Mutating a minibinder against desulfoferrodoxin

The target was desulfoferrodoxin from Eubacteriales, possibly a single domain of it.

Target sequence: MNFYAVSPHSEVVTFLNNFGTPISSCGRRMRPLASGSGGGSPEVHVPILSINGNEVTVHVGTQPHPMLSVHYIQWIVLECANSRQCRFLVPGQEPKATFLLTDGDQVEAAYAYCNIHGFWASQR

Starting sequence of the 63-residue minibinder: DKEYVLWLIPPSPKVVKVKKGKRVRFYSRDGNRVYAYYIDVDSNGEIRIDKVPGTEEEYEEDQ

Backbone model:
Amino acid sequence: MNFYAVSPHSEVVTFLNNFGTPISSCGRRMRPLASGSGGGSPEVHVPILSINGNEVTVHVGTQPHPMLSVHYIQWIVLECANSRQCRFLVPGQEPKATFLLTDGDQVEAAYAYCNIHGFWASQR
Amino acid sequence: DKEYVLWLIPPSPKVVKVKKGKRVRFYSRDGNRVYAYYIDVDSNGEIRIDKVPGTEEEYEEDQ
Repeated sequence: MNFYAVSPHSEVVTFLNNFGTPISSCGRRMRPLASGSGGGSPEVHVPILSINGNEVTVHVGTQPHPMLSVHYIQWIVLECANSRQCRFLVPGQEPKATFLLTDGDQVEAAYAYCNIHGFWASQR
Repeated sequence: DKEYVLWLIPPSPKVVKVKKGKRVRFYSRDGNRVYAYYIDVDSNGEIRIDKVPGTEEEYEEDQ
């Protein structure tokens, strides 16, 4: 999946079609968001996947990311071959999300968004 | 003309559909102001996302 910042704030878009087209803003071609481009430490931001049967748990960081009102993970997206799922998080929750897959689906990637440090993607 | 299905991810995800002649408007907060944006498809079949100029939403204050 490619994510695009559609405002200078926190809104992003991604295509749900199996096809897309170039995106422009203010007469400039937009690039997909790059993991870690907003700063911060990979140790608390890079999504880590743990798979148990058809249950996938995504933890944000090998060390838990803060979940404070001023600094928290806003959402986690799981990308699979046949599905896309999003979990919204609020301050006070653990920086993780659990997803269920239907039989025959395969996990491809996970993504997380920090309100301070922006977009992060799981490693291949 | 292709119709693009987009997942707009504000605090709550929203699926939006855009094609030539059918644009979508969304709102984004920056501090005490709310700005309006359009998602549109241009004559080349490419997506444009631009702030709506001079709208009331651009100058609204959150008090």

Nothing here was measured: every structure and every effect on binding is a prediction.

The first design changed Y to F at position 4, P to S at position 11 and D to A at position 30. Versus the starting sequence, which served as the reference, it was predicted to be a much weaker binder. Binder Y4, in the first strand, had lain against target F15, F19, G20 and T21. Binder D30, in the third strand, had touched target H9, while the loop residue P11 only grazed target F88. The variant could not be placed reliably on the target, so no single mutation could be blamed.

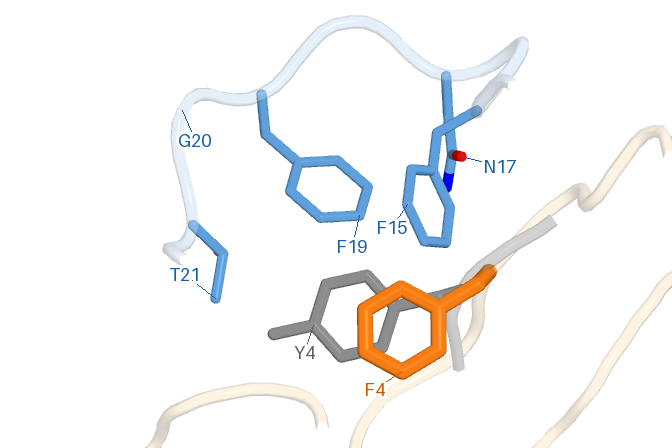
Y to F at position 4 near target F15, F19, G20 and T21, with the old side chain gray, the new one orange and target residues blue. Here and below, any dashes link polar atoms that lie close in one sampled model; the discussion ignores those that don't recur across predictions.

The next design changed I to L at position 9, in the first strand. Predicted affinity was retained from the reference. Both residues made a backbone hydrogen bond with target V12 and packed against target W75, but leucine traded target F88 for F3 and V12. This hydrophobic patch seemed to accept either shape. The reference stayed as it was.

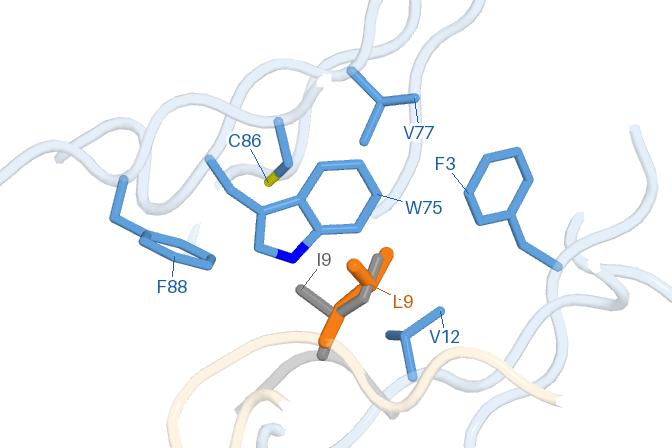
I to L at position 9, with target F3, V12, W75 and F88.

For D to T at position 50, in the fifth strand, the predicted binding verdict was unfavorable. Aspartate had hydrogen-bonded to the backbone of target C26, whereas threonine found no lasting partner. Binder I49 gained a backbone bond to that cysteine, but binder S28 lost its hydrogen bonds to target S7 and H9. The net loss of polar contacts may explain why the mutation fell short.

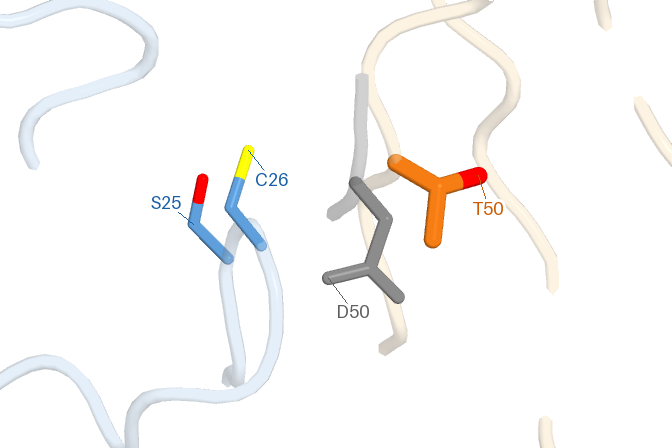
D to T at position 50, with target S25 and C26.

With the reference as the baseline, L to Y at position 8 lowered predicted affinity. This first-strand leucine had only brushed the target, and tyrosine packed against target V6, E11 and V13. However, binder S28 again lost its bonds to target S7 and H9, and binder P13 left target C86. Extra contact at one position can evidently come with losses elsewhere, and the mutation was dropped.

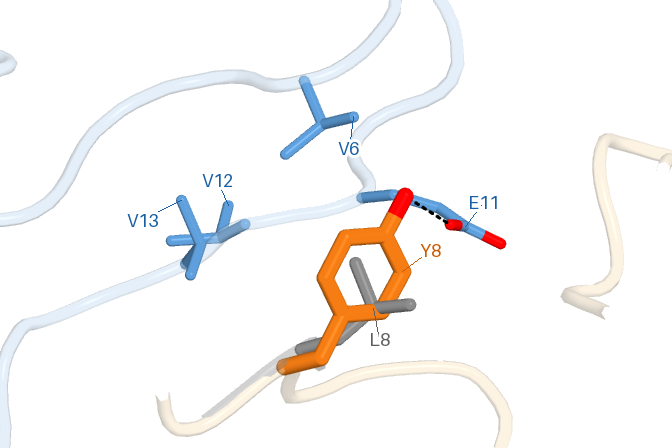
L to Y at position 8, with target V6, E11, V12 and V13.

Another design changed P to R at position 13, E to M at position 46 and R to P at position 48. Its expected affinity was severely compromised, and no dependable complex emerged. The binder's loop residue P13 had rested on target C86 and F88. In its fifth strand, E46 had formed a salt bridge with target R29, and R48 had barely reached target S24. Proline lacks a backbone NH and could have disturbed that strand, but the effects could not be separated.

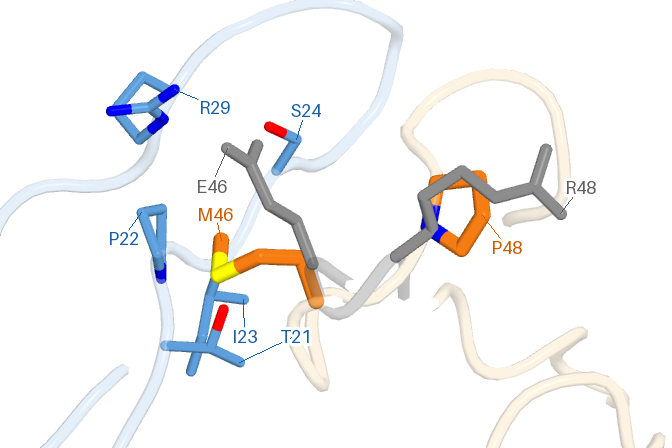
E to M at position 46 and R to P at position 48, laid onto the earlier design's pose near target P22, S24 and R29.

For I to Y at position 47, the computation gave weaker binding. This fifth-strand isoleucine had packed against target F15, T21 and I23. Tyrosine kept the backbone hydrogen bonds to target P22 and S24, but its packing shrank to T21. The large ring probably fitted poorly against the hydrophobic F15 and I23, so isoleucine stayed.

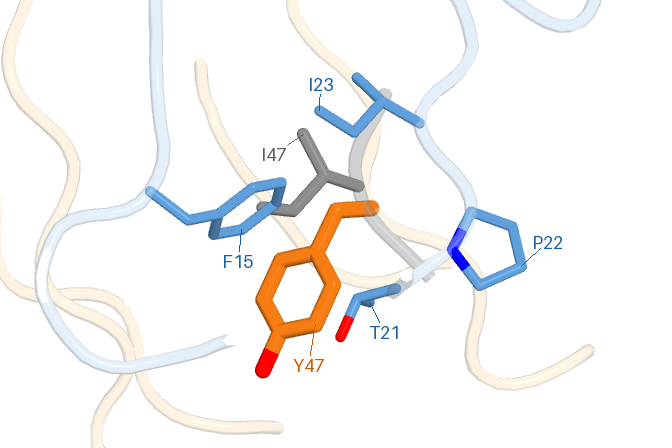
I to Y at position 47, with target F15, T21, P22 and I23.

A design with K to R at position 2 and L to F at position 8 was, versus the reference, probably the stronger binder. Either residue at position 2, in the binder's opening loop, lay against target F19. Binder F8 settled onto target V13, and binder Y37 gained a hydrogen bond to target E11. Since tyrosine had fared worse at position 8, a ring without a hydroxyl may suit this spot, although R2 could also have contributed. Both mutations entered the reference.

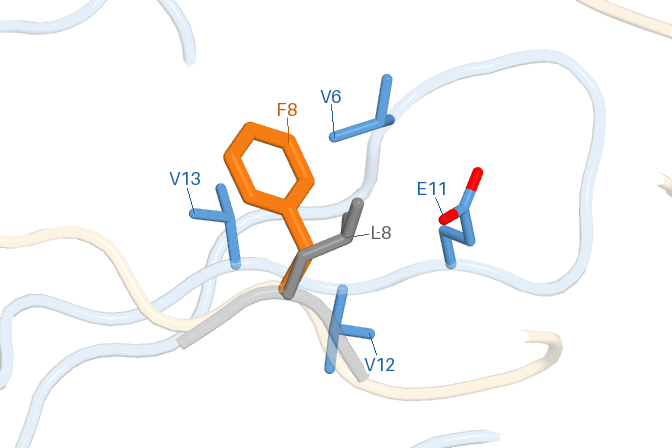
L to F at position 8, with target V6, E11, V12 and V13.

With E to P at position 46, predicted affinity improved over the new reference. Proline kept the packing against target P22 but gave up the salt bridge to target R29, while binder W7 regained contact with target M1 and Q85. Proline may have stiffened the start of the fifth strand, though the contacts did not clearly explain the gain. This design became the reference.

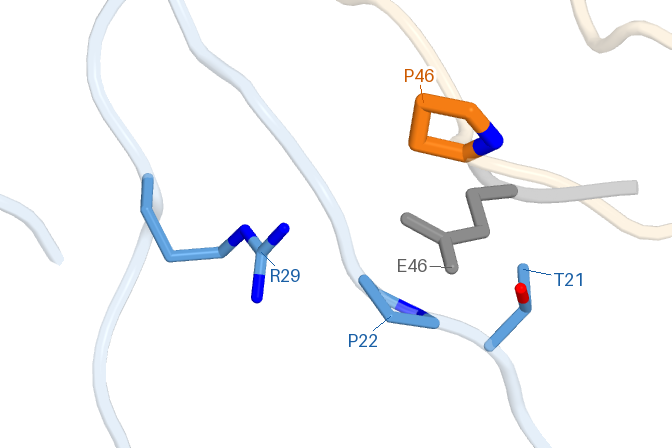
E to P at position 46, with target T21, P22 and R29.

For Y to F at position 4 together with L to A at position 6, the predicted verdict was strongly unfavorable. Binder L6 had covered target V13 and F15, but alanine reached only F15. Binder F4 lost target F15 and G20 while picking up N18, and binder W7 lost target M1, V77 and R84. The first strand appeared to sit less snugly, and neither mutation was kept.

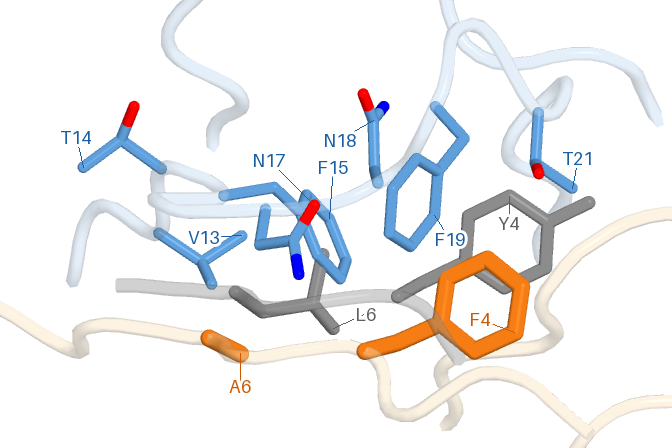
Y to F at position 4 and L to A at position 6, with target V13, F15, N18, F19 and T21.

Against the same baseline, R to K at position 2, V to T at position 5 and L to A at position 6 sharply lowered predicted affinity. Binder K2 still touched target F19. Binder T5 kept backbone bonds to target L16 and N17 but no longer packed against N17, and binder A6 again missed target V13. Two large losses now shared that alanine, suggesting that leucine's bulk mattered, although it was never tested alone.

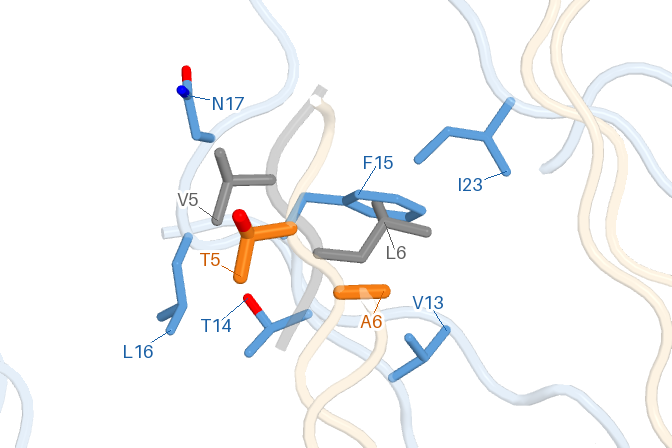
V to T at position 5 and L to A at position 6, with target V13, F15, L16 and N17.

With G to N at position 45, in the fifth strand, expected affinity was badly compromised. Glycine had hardly touched target T21, and asparagine made only glancing contact with T21 and P22. These contacts did not account for so large a loss. Glycine can adopt backbone angles that are costly for other residues, which the binder may have needed here.

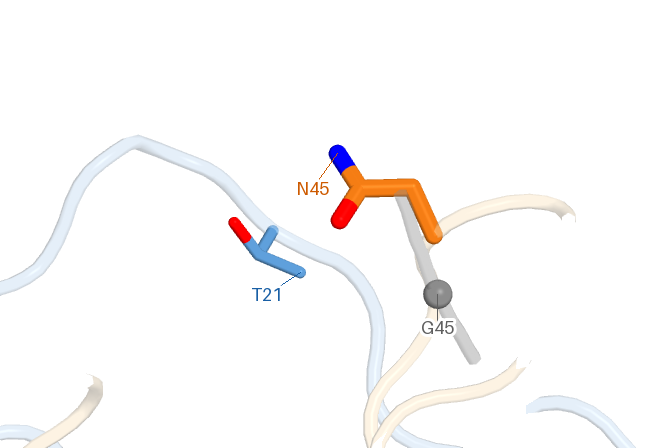
G to N at position 45, with target T21.

For W to R at position 7, P to L at position 11 and D to W at position 50, the computation gave far weaker binding, with no trustworthy placement on the target. Binder W7, in the first strand, had spread across target M1, T14, L16, V77, R84, Q85 and C86. Binder P11 had touched target E11, and binder D50 by now only skimmed target C26. Putting a positive charge on a largely hydrophobic patch, beside target R84, was a plausible but unisolated cause.

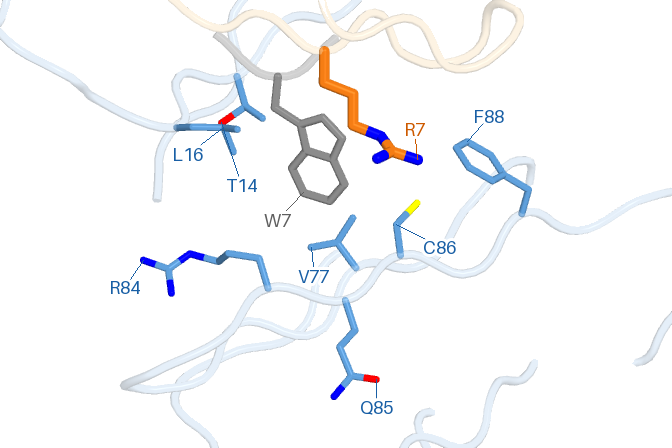
W to R at position 7, with target T14, L16, V77, R84, Q85 and C86.

Versus the reference, the variant with K to Q at position 51 was probably the weaker binder. This fifth-strand lysine had packed against target E11 and formed a salt bridge with it. Neutral glutamine lost both interactions and merely brushed target S7. The charge pairing therefore seemed useful, and lysine stayed.

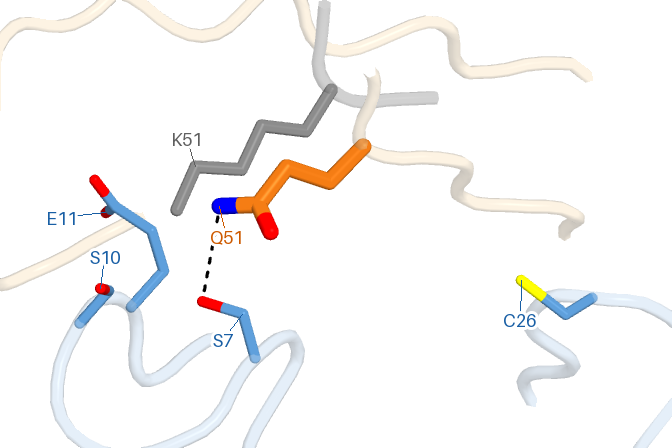
K to Q at position 51, with target S7, S10, E11 and C26.

With F to I at position 8, I to V at position 47 and R to Y at position 48, predicted affinity was greatly diminished. Binder F8 had rested on target V13 and binder I47 on target F15, T21 and I23, while binder R48 contributed little contact. Shrinking hydrophobic side chains on two contacting strands may have been too costly, but without a reliable model of the complex this remained a guess.

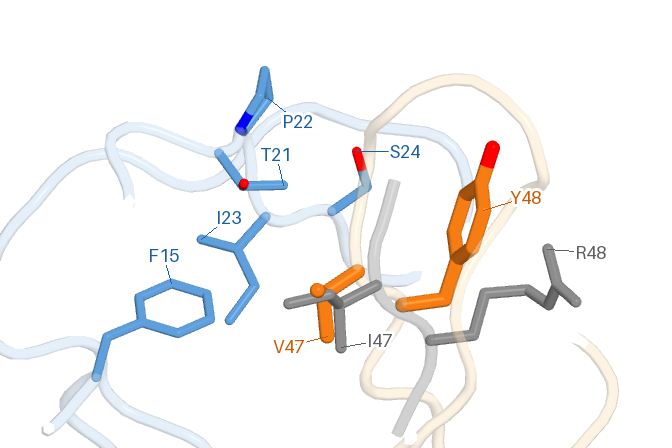
I to V at position 47 and R to Y at position 48, with target F15, T21, I23 and S24.

For W to L at position 7 with I to L at position 9, the predicted verdict was unfavorable. Binder L7 kept the backbone bond to target T14 and packing against T14 and L16, but lost target M1, V77 and R84 through C86. Binder L9 exchanged target F88 for V12. Because that second mutation had been neutral on its own earlier, losing the broad tryptophan ring was the likelier cause. The reference stood.

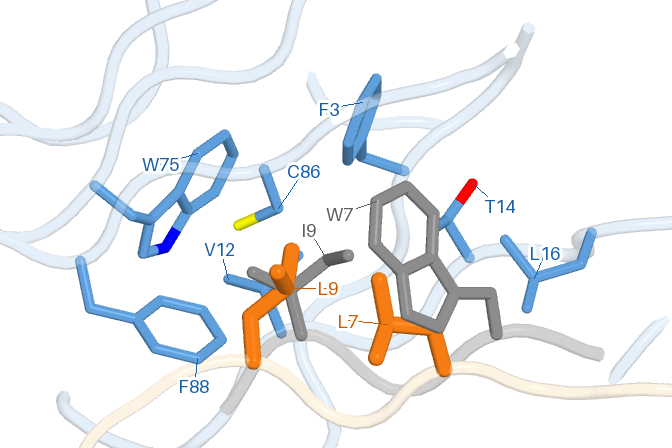
W to L at position 7 and I to L at position 9, with target F3, V12, T14, L16, W75 and C86.

Combining F to Y at position 8, P to A at position 10 and I to V at position 47 lowered predicted affinity from the baseline. Binder Y8 and V47 kept their predecessors' contacts. In the first strand, binder A10 held the backbone bond to target V12 but lost proline's packing against target E11, V12 and W75. That was the visible cost, although the added hydroxyl or the shorter valine could also have mattered.

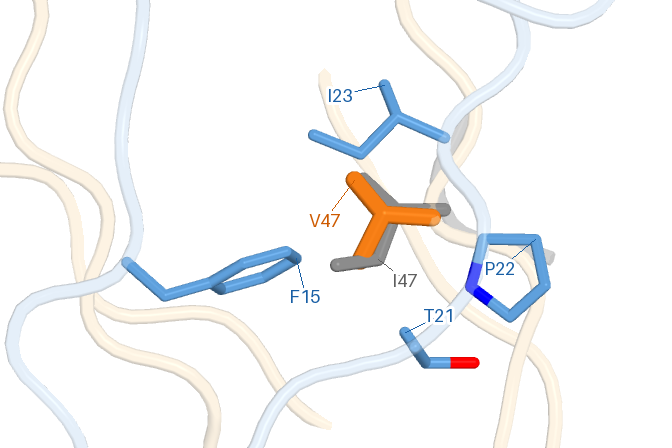
I to V at position 47, with target F15, T21, P22 and I23.

With I to L at position 9, P to L at position 10 and P to E at position 46, expected affinity was improved. Binder L9 kept target F3 and W75 but lost F88. Binder L10 preserved all of proline's contacts and also reached target Y113, while binder E46 restored the salt bridge to target R29. Earlier, L9 had been neutral and E46 had done worse than proline, so fuller packing by L10 was the likeliest contributor, though it was not isolated. All three mutations were kept.

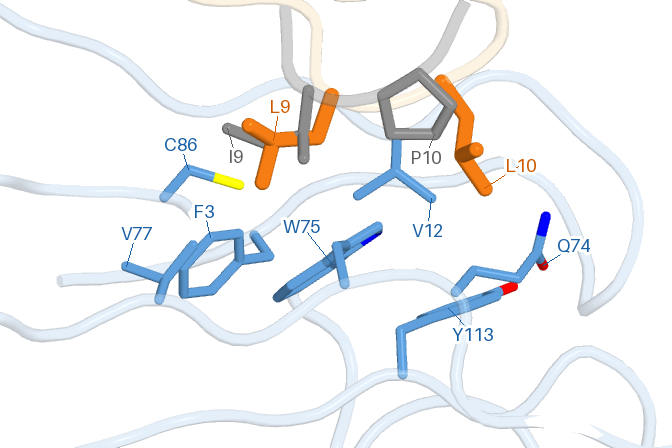
I to L at position 9 and P to L at position 10, with target F3, V12, W75 and Y113.

That design was the best overall and was predicted to bind far better than the start, with a confidently modelled interface. It differed from the start by R2, F8, L9 and L10.

Its sequence was: DREYVLWFLLPSPKVVKVKKGKRVRFYSRDGNRVYAYYIDVDSNGEIRIDKVPGTEEEYEEDQ

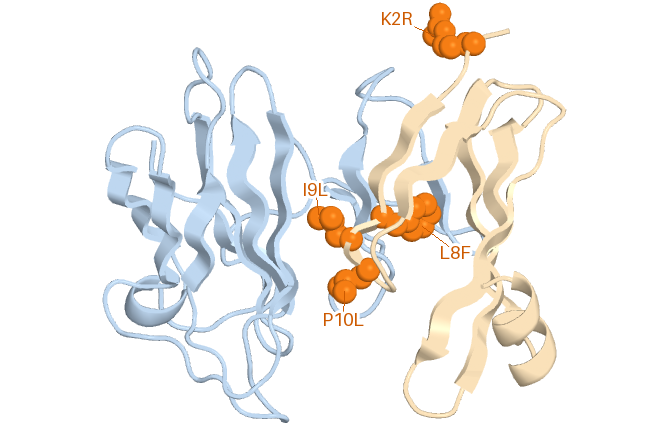
The whole final complex, with the target pale blue, the binder pale orange and side chains that differ from the start as orange spheres.

The predictions favored a binder that paired backbones with two stretches of the target: its first strand with target V12, T14 and L16, and its fifth with target P22, S24 and C26. Hydrophobic side chains filled in around those bonds. The preferred binder residues were leucine at position 6 over target V13 and F15, tryptophan at 7 across target L16 and R84 through C86, and phenylalanine at 8 on target V13. Leucine or isoleucine suited position 9, and leucine at 10 reached target W75 and Y113. Position 47 favored isoleucine against target F15 and I23.

Elsewhere, the models favored keeping glycine at binder position 45, aspartate at 50 and a positive charge at 51 near target E11. Position 46 accommodated proline or glutamate, so the salt bridge to target R29 appeared optional. The changes to avoid were tyrosine at 8 or 47 and, on the less direct evidence of combined mutations, alanine at 6 or 10 and a smaller or charged residue at 7.